Side-chain replacements in a minibinder against a DUF2690 protein

The target is a DUF2690 domain-containing protein from Actinomycetes: MKSTALIAAAALTLLVAPDAQAASCSGRSCNDKDPVATGCSSGSTVADSSPMYPSGTAELRWSPTCKTNWVRITNYPGGDSGLRITVWSSSDRVGFIAPGTPGNHWGNMVYAPGCARGEVLYVAKDGSHQTERLASSDC

The starting binder is a 66-residue minibinder: DKEKEMAKKMVEQAIAKEKHGGPSPEEVFEAIYRFGKDDEMFKDMNWEKFKKEYLKELKKLKEENQ

Here is the predicted structure of the unmutated complex.
């Protein structure tokens, strides 16, 4: 029998995980960029959260991929102002003004490999001035 | 031209947010116009020029999607 099947096993090298290649920025280059469009929100976690008044949630998000934080708001009922979102670390500070409409909102990223803080200033429908404050556990 | 560059950046960011369930670029503009005038981020902004550039960029991108 003369059939030598040379099956060169092409070793399928394991592909590098695509998540690290999906983000379009990392570190300080992410400052003031959108966490969703950059891919930084993929695999993000909640570093802190606070209820909003009278309902809705403000979250401080963490991207281990990008080393960034931002504020996400879910189920906001709407109010009498825009949402003034600020997020900062020891080195950088980023602001964003979102509409005060019902629904979901989020700000832009700050480079924050350690302690990160967030703040949302808004006026609720009843006219009350509100502040939500967020801090990662390293703070 | 700082107004043009800021407007282009903010329209692009607003479109990205709208695409993922956020508010429209028109709603974002209204918030900036009503609530941004006292914000350091917009210090020394020529607001008439910024509005013109924002609406121009938004119209351009809407027409490109037809």
């Amino acid at each position: 029998m003369k059939s030598t099947a040379l099956i060169a096993a092409a070793a399928l090298t394991l592909l590098v995980a695509p998540d690290a290649q999906a983000a379009s920025c990392s570190g300080r280059s992410c400052n003031d960029k959108d966490p969703v469009a950059t891919g930084c929100s993929s695999g993000s976690t909640v570093a802190d959260s606070s209820p909003m008044y009278p309902s809705g949630t403000a979250e401080l998000r963490w991207s281990p991929t990008c080393k960034t934080n931002w504020v996400r708001i879910t189920n906001y009922p709407g109010g009498d102002s825009g949402l003034r979102i600020t997020v900062w670390s020891s080195s950088d500070r980023v602001g964003f003004i979102a509409p005060g409409t019902p629904g979901n909102h989020w700000g832009n990223m700050v480079y924050a490999p350690g302690c990160a803080r967030g703040e949302v200033l808004y006026v609720a429908k009843d006219g009350s001035h509100q502040t939500e404050r967020l801090a990662s556990s390293d703070c | 031209d700082k107004e043009k560059e800021m407007a282009k950046k903010m329209v692009e960011q607003a479109i990205a947010k709208e695409k993922h369930g956020g508010p429209s670029p028109e709603e974002v503009f209204e918030a900036i116009y009503r609530f941004g005038k006292d914000d350091e981020m917009f210090k020394d902004m020529n607001w008439e020029k910024f509005k013109k550039e924002y609406l121009k960029e938004l119209k351009k991108l809407k027409e490109e999607n037809q």

On the target, the acidic loop residues Asp32 and Asp34 face the binder's first helix, along with Val36, Trp106 and Asn108. The binder's second helix and the loop after it cover the target's largely nonpolar stretch from Gly95 to Pro99 and reach Ser81, Gly82 and Arg84. All structures and binding outcomes here are computed, not measured. Each variant is built on, and compared with, the best design so far, called the parent.

Would Lys9Phe + Ala16Gly + Asp39Glu disrupt binding? In the binder's first helix, Lys9 forms a salt bridge with target Asp32 and Ala16 grazes target Ala37, while loop residue Asp39 rests against target Ile97.

Prediction: Yes, binding is disrupted. The variant cannot be placed reliably on the target. Phenylalanine cannot form the salt bridge and glycine tends to loosen helices, so either may contribute.

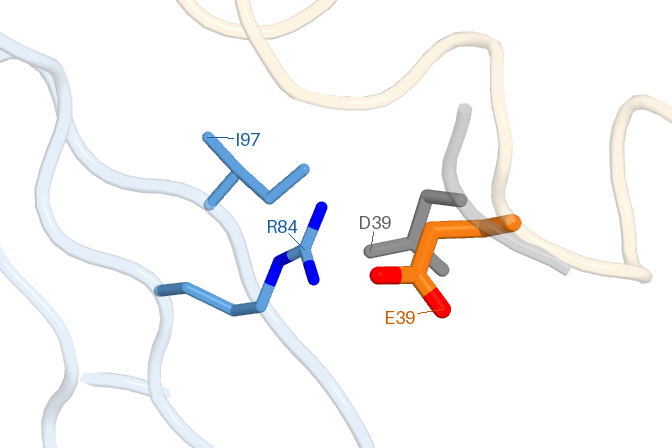
Asp39Glu beside target Arg84 and Ile97, with the old side chain gray, the new one orange and target residues blue. Throughout, dashed lines are the polar contacts of just the one model drawn; the description keeps to bonds found in a majority of the models.

Does Glu3Tyr + Ala16Glu + Arg34Leu damage binding? Binder Glu3 and Arg34 have no steady partner, and Ala16 only brushes target Ala37.

Prediction: It does; binding suffers badly. No dependable arrangement emerges. One possibility is that glutamate at position 16 brings unwelcome charge near target Asp34.

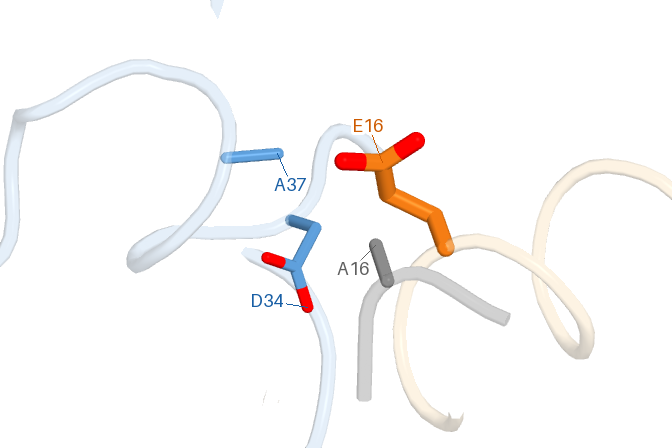
Ala16Glu with target Asp34 and Ala37.

Gain, loss or no change from Gly22Glu + Phe42Tyr? Both lie in binder loops, Gly22 just reaching target Asn104 and Trp106, and Phe42 leaning on target Ile97.

Prediction: A large loss. The binding geometry is uncertain. The loop may need glycine's flexibility, or tyrosine's hydroxyl may suit a nonpolar contact poorly.

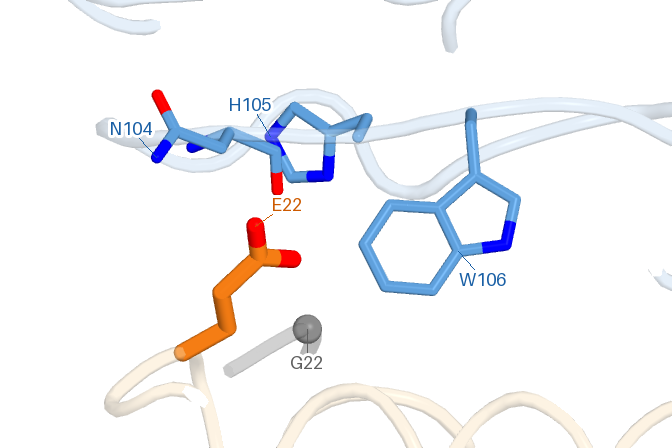
Gly22Glu with target Asn104, His105 and Trp106.

Will Ala31Lys + Phe35Leu + Asp39Glu let the binder engage more strongly? In the second helix, Ala31 meets target Pro99, while Phe35 covers target Ser81 and Gly82 and makes a backbone hydrogen bond to Arg84. Asp39 touches target Ile97.

Prediction: No, far less strongly. There are no trustworthy new contacts to inspect, but a long, charged lysine may not fit where alanine sits.

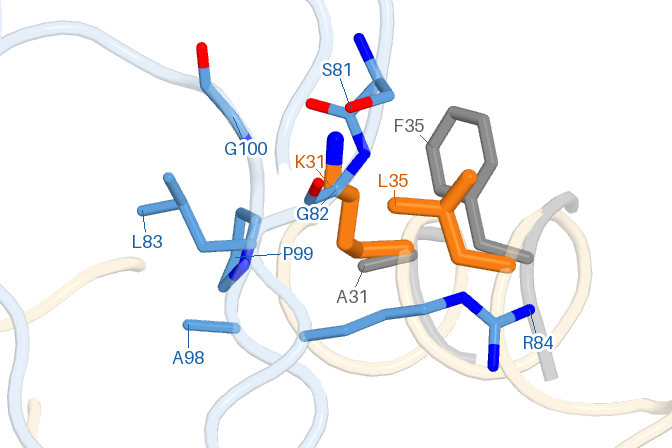
Phe35Leu and Ala31Lys, laid onto the parent's pose, with target Ser81, Gly82, Arg84 and Pro99.

Would Gln13His + Met41Ser disrupt binding? Gln13, in the first helix, hydrogen-bonds to the backbone of target Asp32, and loop residue Met41 lies over target Gly95.

Prediction: Yes, severely. The variant finds no convincing placement. Histidine may miss glutamine's hydrogen bond, and serine offers little of methionine's nonpolar surface.

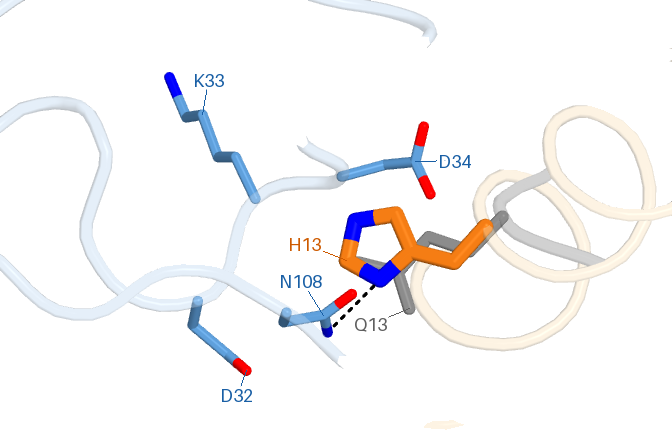
Gln13His with target Asp32, Lys33, Asp34 and Asn108.

Does Gln13His + Asp38Gly damage binding? The glutamine bonded to target Asp32 changes again, now alongside a binder loop residue that skims target Arg84.

Prediction: It does; binding suffers greatly. Placement is again unreliable. Two losses sharing Gln13His cast suspicion on it, although neither isolates it.

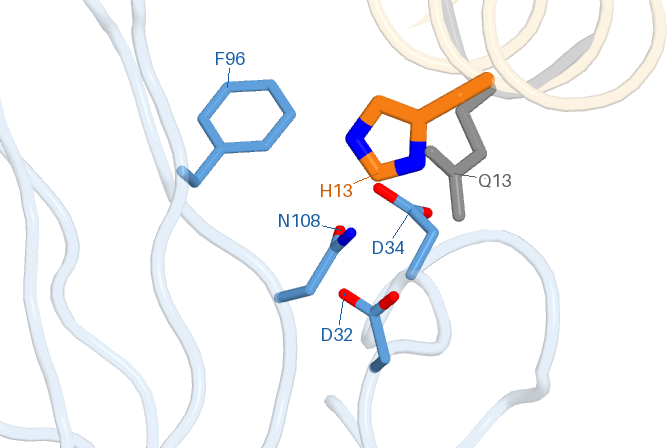
Gln13His, laid onto the parent's pose, with target Asp32, Asp34, Phe96 and Asn108.

Gain, loss or no change from Gln13Leu + Glu27His + Val28Leu? Gln13 bonds to the backbone of target Asp32, while Glu27 and Val28, in the second helix, both touch target Pro99.

Prediction: Loss. The new contacts are unresolved. Leucine's side chain cannot hydrogen-bond, which fits a preference for glutamine at position 13, but the other replacements may also matter.

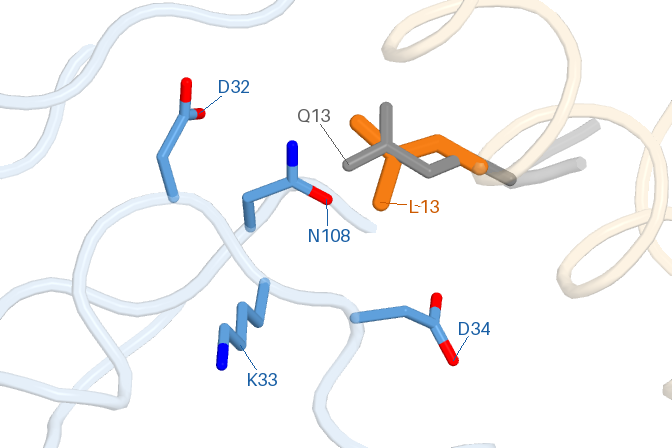
Gln13Leu with target Asp32, Lys33, Asp34 and Asn108.

Will Lys9Arg + Lys17Asn let the binder engage more strongly? Lys9 pairs with target Asp32. Further along the helix, Lys17 forms a salt bridge with target Asp34, lies against Phe96 and Trp106, and hydrogen-bonds to Asn108.

Prediction: No, less strongly. No clear binding mode emerges. Arginine keeps its position's charge, so the likelier cause is asparagine, which lacks both lysine's charge and its reach.

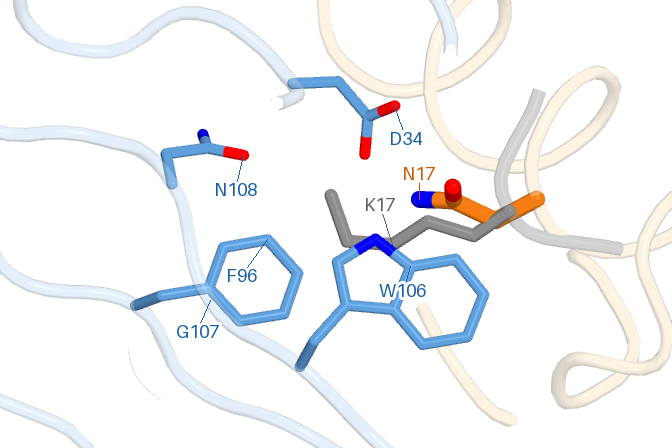
Lys17Asn, laid onto the parent's pose, with target Asp34, Phe96, Trp106 and Asn108.

Would Glu27Lys + Val28Ile disrupt binding? These neighbours in the second helix both rest against target Pro99.

Prediction: No, it enhances binding. Both new residues keep that contact, and Ile28 also reaches target Phe96. Elsewhere, binder Asp38 gains a salt bridge with target Arg84, while Asp39 leaves target Ile97. Isoleucine's extra carbon plausibly improves the nonpolar fit, though the charge reversal at 27 may share the credit. This variant becomes the parent.

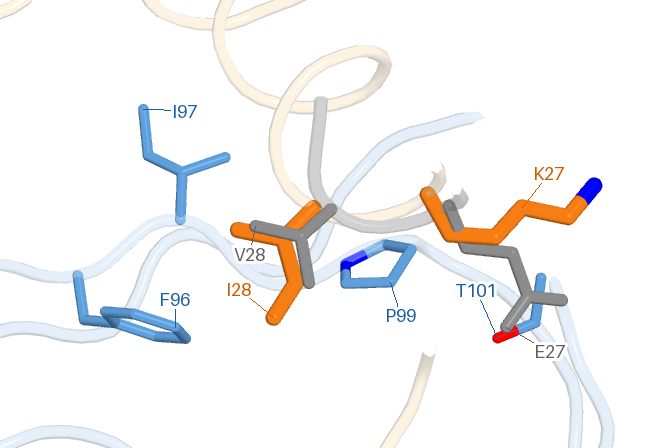
Val28Ile and Glu27Lys with target Phe96, Ile97, Pro99 and Thr101.

Does His20Tyr + Phe35Ile + Trp47Phe damage binding? His20, in the first helix, touches target Val36 and Trp106. Phe35 lies on target Ser81 and Gly82, with a backbone hydrogen bond to Arg84. Trp47, in the third helix, has no lasting target contact.

Prediction: It doesn't; binding improves greatly. Tyr20 keeps histidine's partners and adds target Ala37. Ile35 retains the backbone bond and nestles against target Gly82, Arg84 and Ile97, while Phe47 still has no steady partner. Binder Ile32 and Asp39 now meet target Ile97, and Met41 meets target Phe96, although the Asp38 salt bridge goes. Fuller coverage of nonpolar surface is a likely reason, but no single replacement can claim it. All three pass into the new parent.

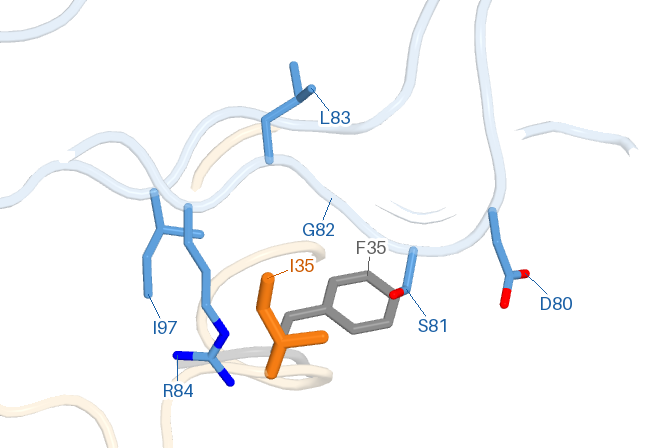
Phe35Ile with target Ser81, Gly82, Arg84 and Ile97.

Gain, loss or no change from Glu3Asp + Ala16Glu + Arg34Leu? In this parent, binder Arg34 touches target Ser81, Ala16 grazes target Ala37, and Glu3 has no steady partner.

Prediction: A large loss. Glu16 presses against target Ala37, Leu34 gives up Ser81, and Asp3 remains unengaged. Charge against a nonpolar residue, or the missing arginine contact, could be responsible.

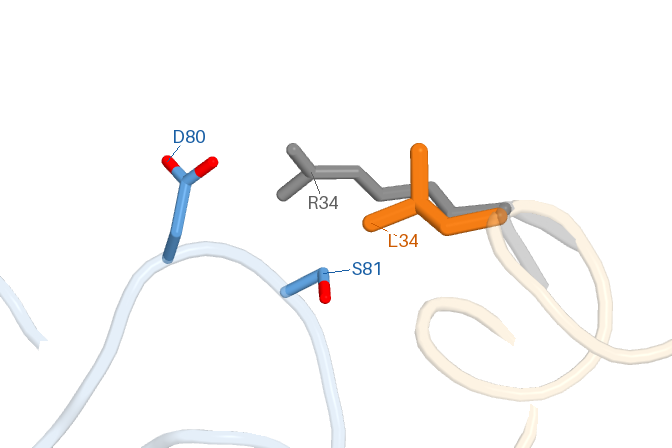
Arg34Leu with target Asp80 and Ser81.

Will Arg34Leu + Asp44Gly let the binder engage more strongly? Arg34 touches target Ser81, whereas loop residue Asp44 makes no consistent contact.

Prediction: No, far less strongly. Neither new residue holds the target. Binder Ala31 loses target Pro99, and Ile35 loses its backbone bond to target Arg84. Binder Asp39 shifts its packing from target Ile97 to Arg84, and Phe42 picks up Ile97. Arg34 may help seat the second helix, though glycine could also unsettle the loop.

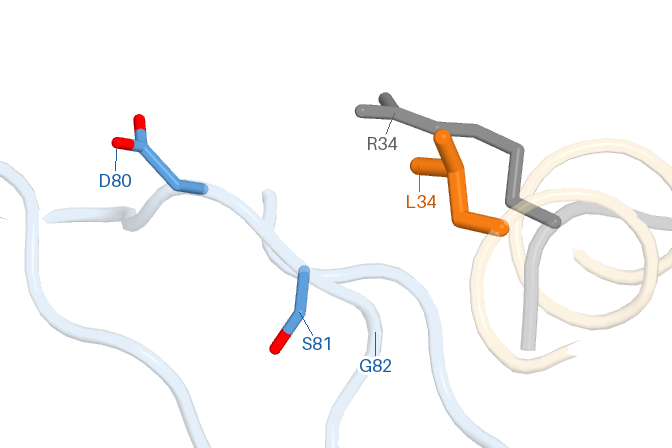
Arg34Leu with target Asp80, Ser81 and Gly82.

Would Lys17Gly + Pro23Arg disrupt binding? Lys17 engages target Asp34, Phe96, Trp106 and Asn108, and loop residue Pro23 sits against target Pro99 and His105.

Prediction: Yes, severely. The binder adopts a different pose, with Gly17 just brushing target Thr101 and Pro102, and Arg23 forming a salt bridge with target Asp80. That new pairing apparently cannot repay the loss of the original contacts.

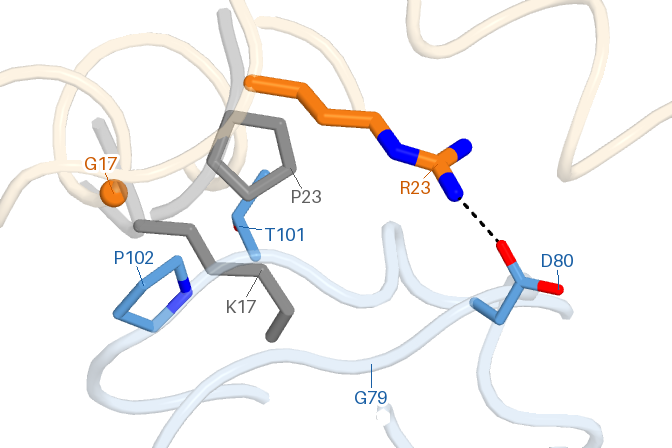
Lys17Gly and Pro23Arg, with the parent laid onto the variant's pose, near target Asp80, Thr101 and Pro102.

Does Lys27Thr + Ile28Arg damage binding? Lys27 lies on target Pro99, and Ile28 on target Phe96.

Prediction: It does; binding suffers badly. Yet Thr27 keeps Pro99, and Arg28 touches target Phe96 and Pro99 and hydrogen-bonds to the Ile97 backbone. Binder Arg34 also gains a bond to the backbone of target Asp80. These contacts do not explain the loss, though partly burying arginine's charge might.

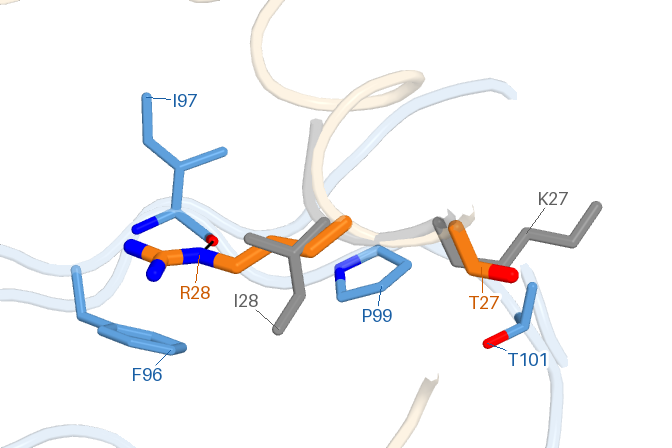
Ile28Arg and Lys27Thr with target Phe96, Ile97, Pro99 and Thr101.

Gain, loss or no change from Tyr20Leu + Ala31Asp + Glu40Arg? Tyr20 covers target Val36, Ala37 and Trp106, Ala31 meets target Pro99, and loop residue Glu40 skims target Arg93.

Prediction: A large loss. The binder sits differently. Leu20 scarcely reaches target Val36 and Trp106, Asp31 meets target Thr101, and Arg40 lies against target Leu121 and His129, bonding to the Tyr122 backbone. Losing the aromatic ring or putting charge beside Pro99 may undermine the original fit.

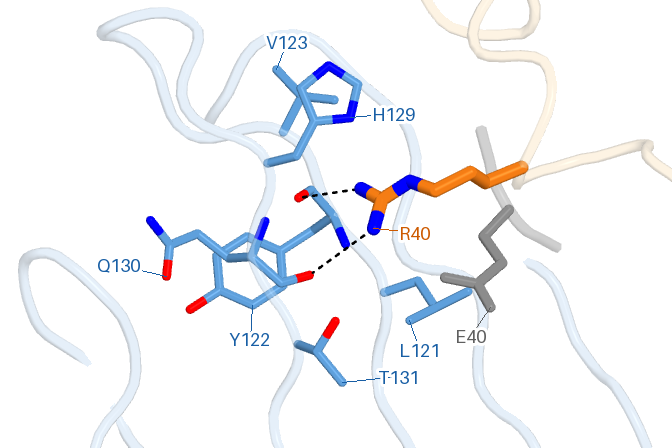
Glu40Arg, with the parent laid onto the variant's pose, near target Leu121, Tyr122 and His129.

Will Ala31Tyr + Asp39Glu let the binder engage more strongly? Ala31 faces target Pro99, while Asp39 touches target Ile97 and forms a salt bridge with Arg84.

Prediction: No, far less strongly. The variant has no reliable placement. Lysine, aspartate and tyrosine at position 31 all accompany losses, suggesting limited room there. However, Asp39Glu also recurs in losing variants, so the cause stays open.

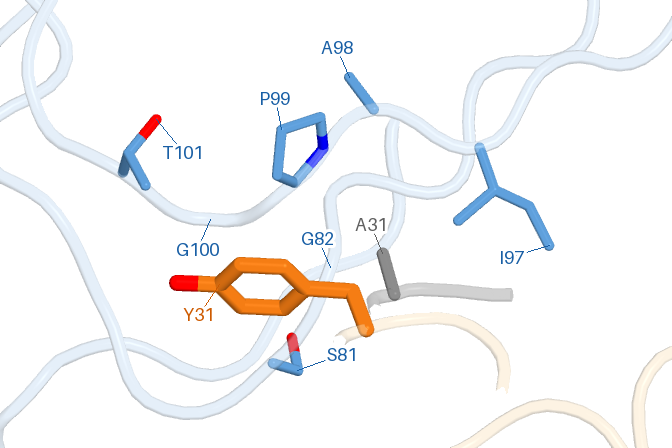
Ala31Tyr with target Ser81, Gly82, Ile97 and Pro99.

Would Lys27Ala + Ile28Thr + Ile32Met disrupt binding? These second-helix residues touch target Pro99, Phe96 and Ile97, respectively.

Prediction: Yes, severely. Ala27 and Met32 keep their partners, but Thr28 leaves target Phe96 and only grazes Ile97 and Pro99. Binder Ile35 also stops packing against target Arg84. A smaller, more polar residue at 28 plausibly covers this patch poorly, though its effect is not isolated.

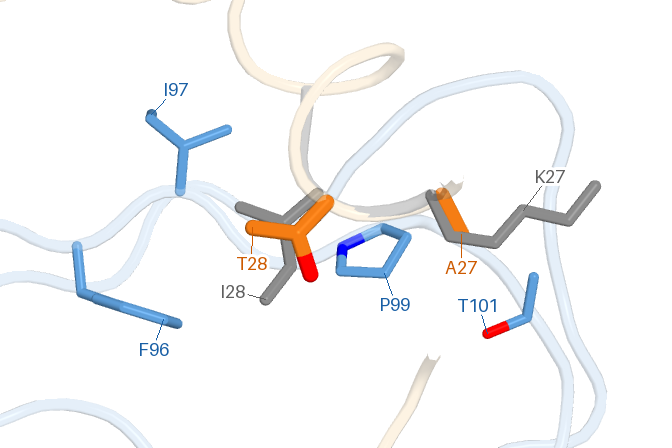
Ile28Thr and Lys27Ala with target Phe96, Ile97, Pro99 and Thr101.

The best design carries His20Tyr + Glu27Lys + Val28Ile + Phe35Ile + Trp47Phe, has a confidently modelled interface, and is predicted to bind far better than the start: DKEKEMAKKMVEQAIAKEKYGGPSPEKIFEAIYRIGKDDEMFKDMNFEKFKKEYLKELKKLKEENQ

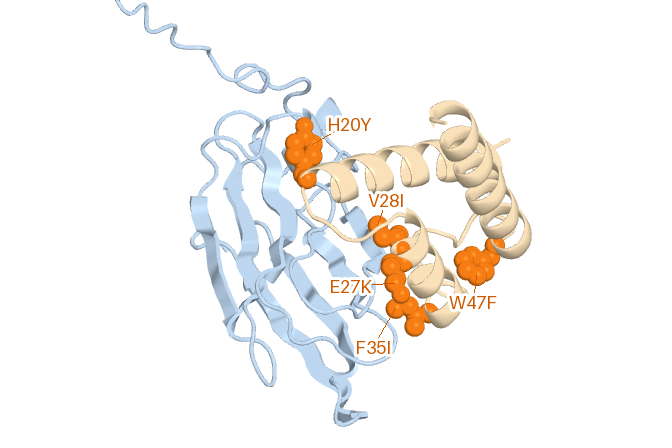
The final complex, with the target pale blue, the binder pale orange and side chains that differ from the start as orange spheres.

What, then, does this target want? Along the binder's first helix, the predictions favor lysines at 9 and 17 for target Asp32 and Asp34, glutamine at 13 for hydrogen bonds to target Asp32 and Asn108, and tyrosine at 20 over target Val36, Ala37 and Trp106. Against the target's stretch from Gly95 to Pro99, they favor a nonpolar binder face built from Pro23, Ile28, a small Ala31, Ile32, Ile35 and Met41. Binder Lys27, Arg34 and Asp39 border that face, meeting target Pro99, Ser81 and Arg84, respectively.

Because the replacements come in groups, each preference is an inference. The predictions disfavor variants that shorten Lys17, replace Gln13 or Arg34, put glutamate at 16 or 39, add bulk or charge at 31, or make position 28 polar. A new salt bridge or hydrogen bond is not expected to rescue a design that gives up this combination of polar anchors and close nonpolar fit.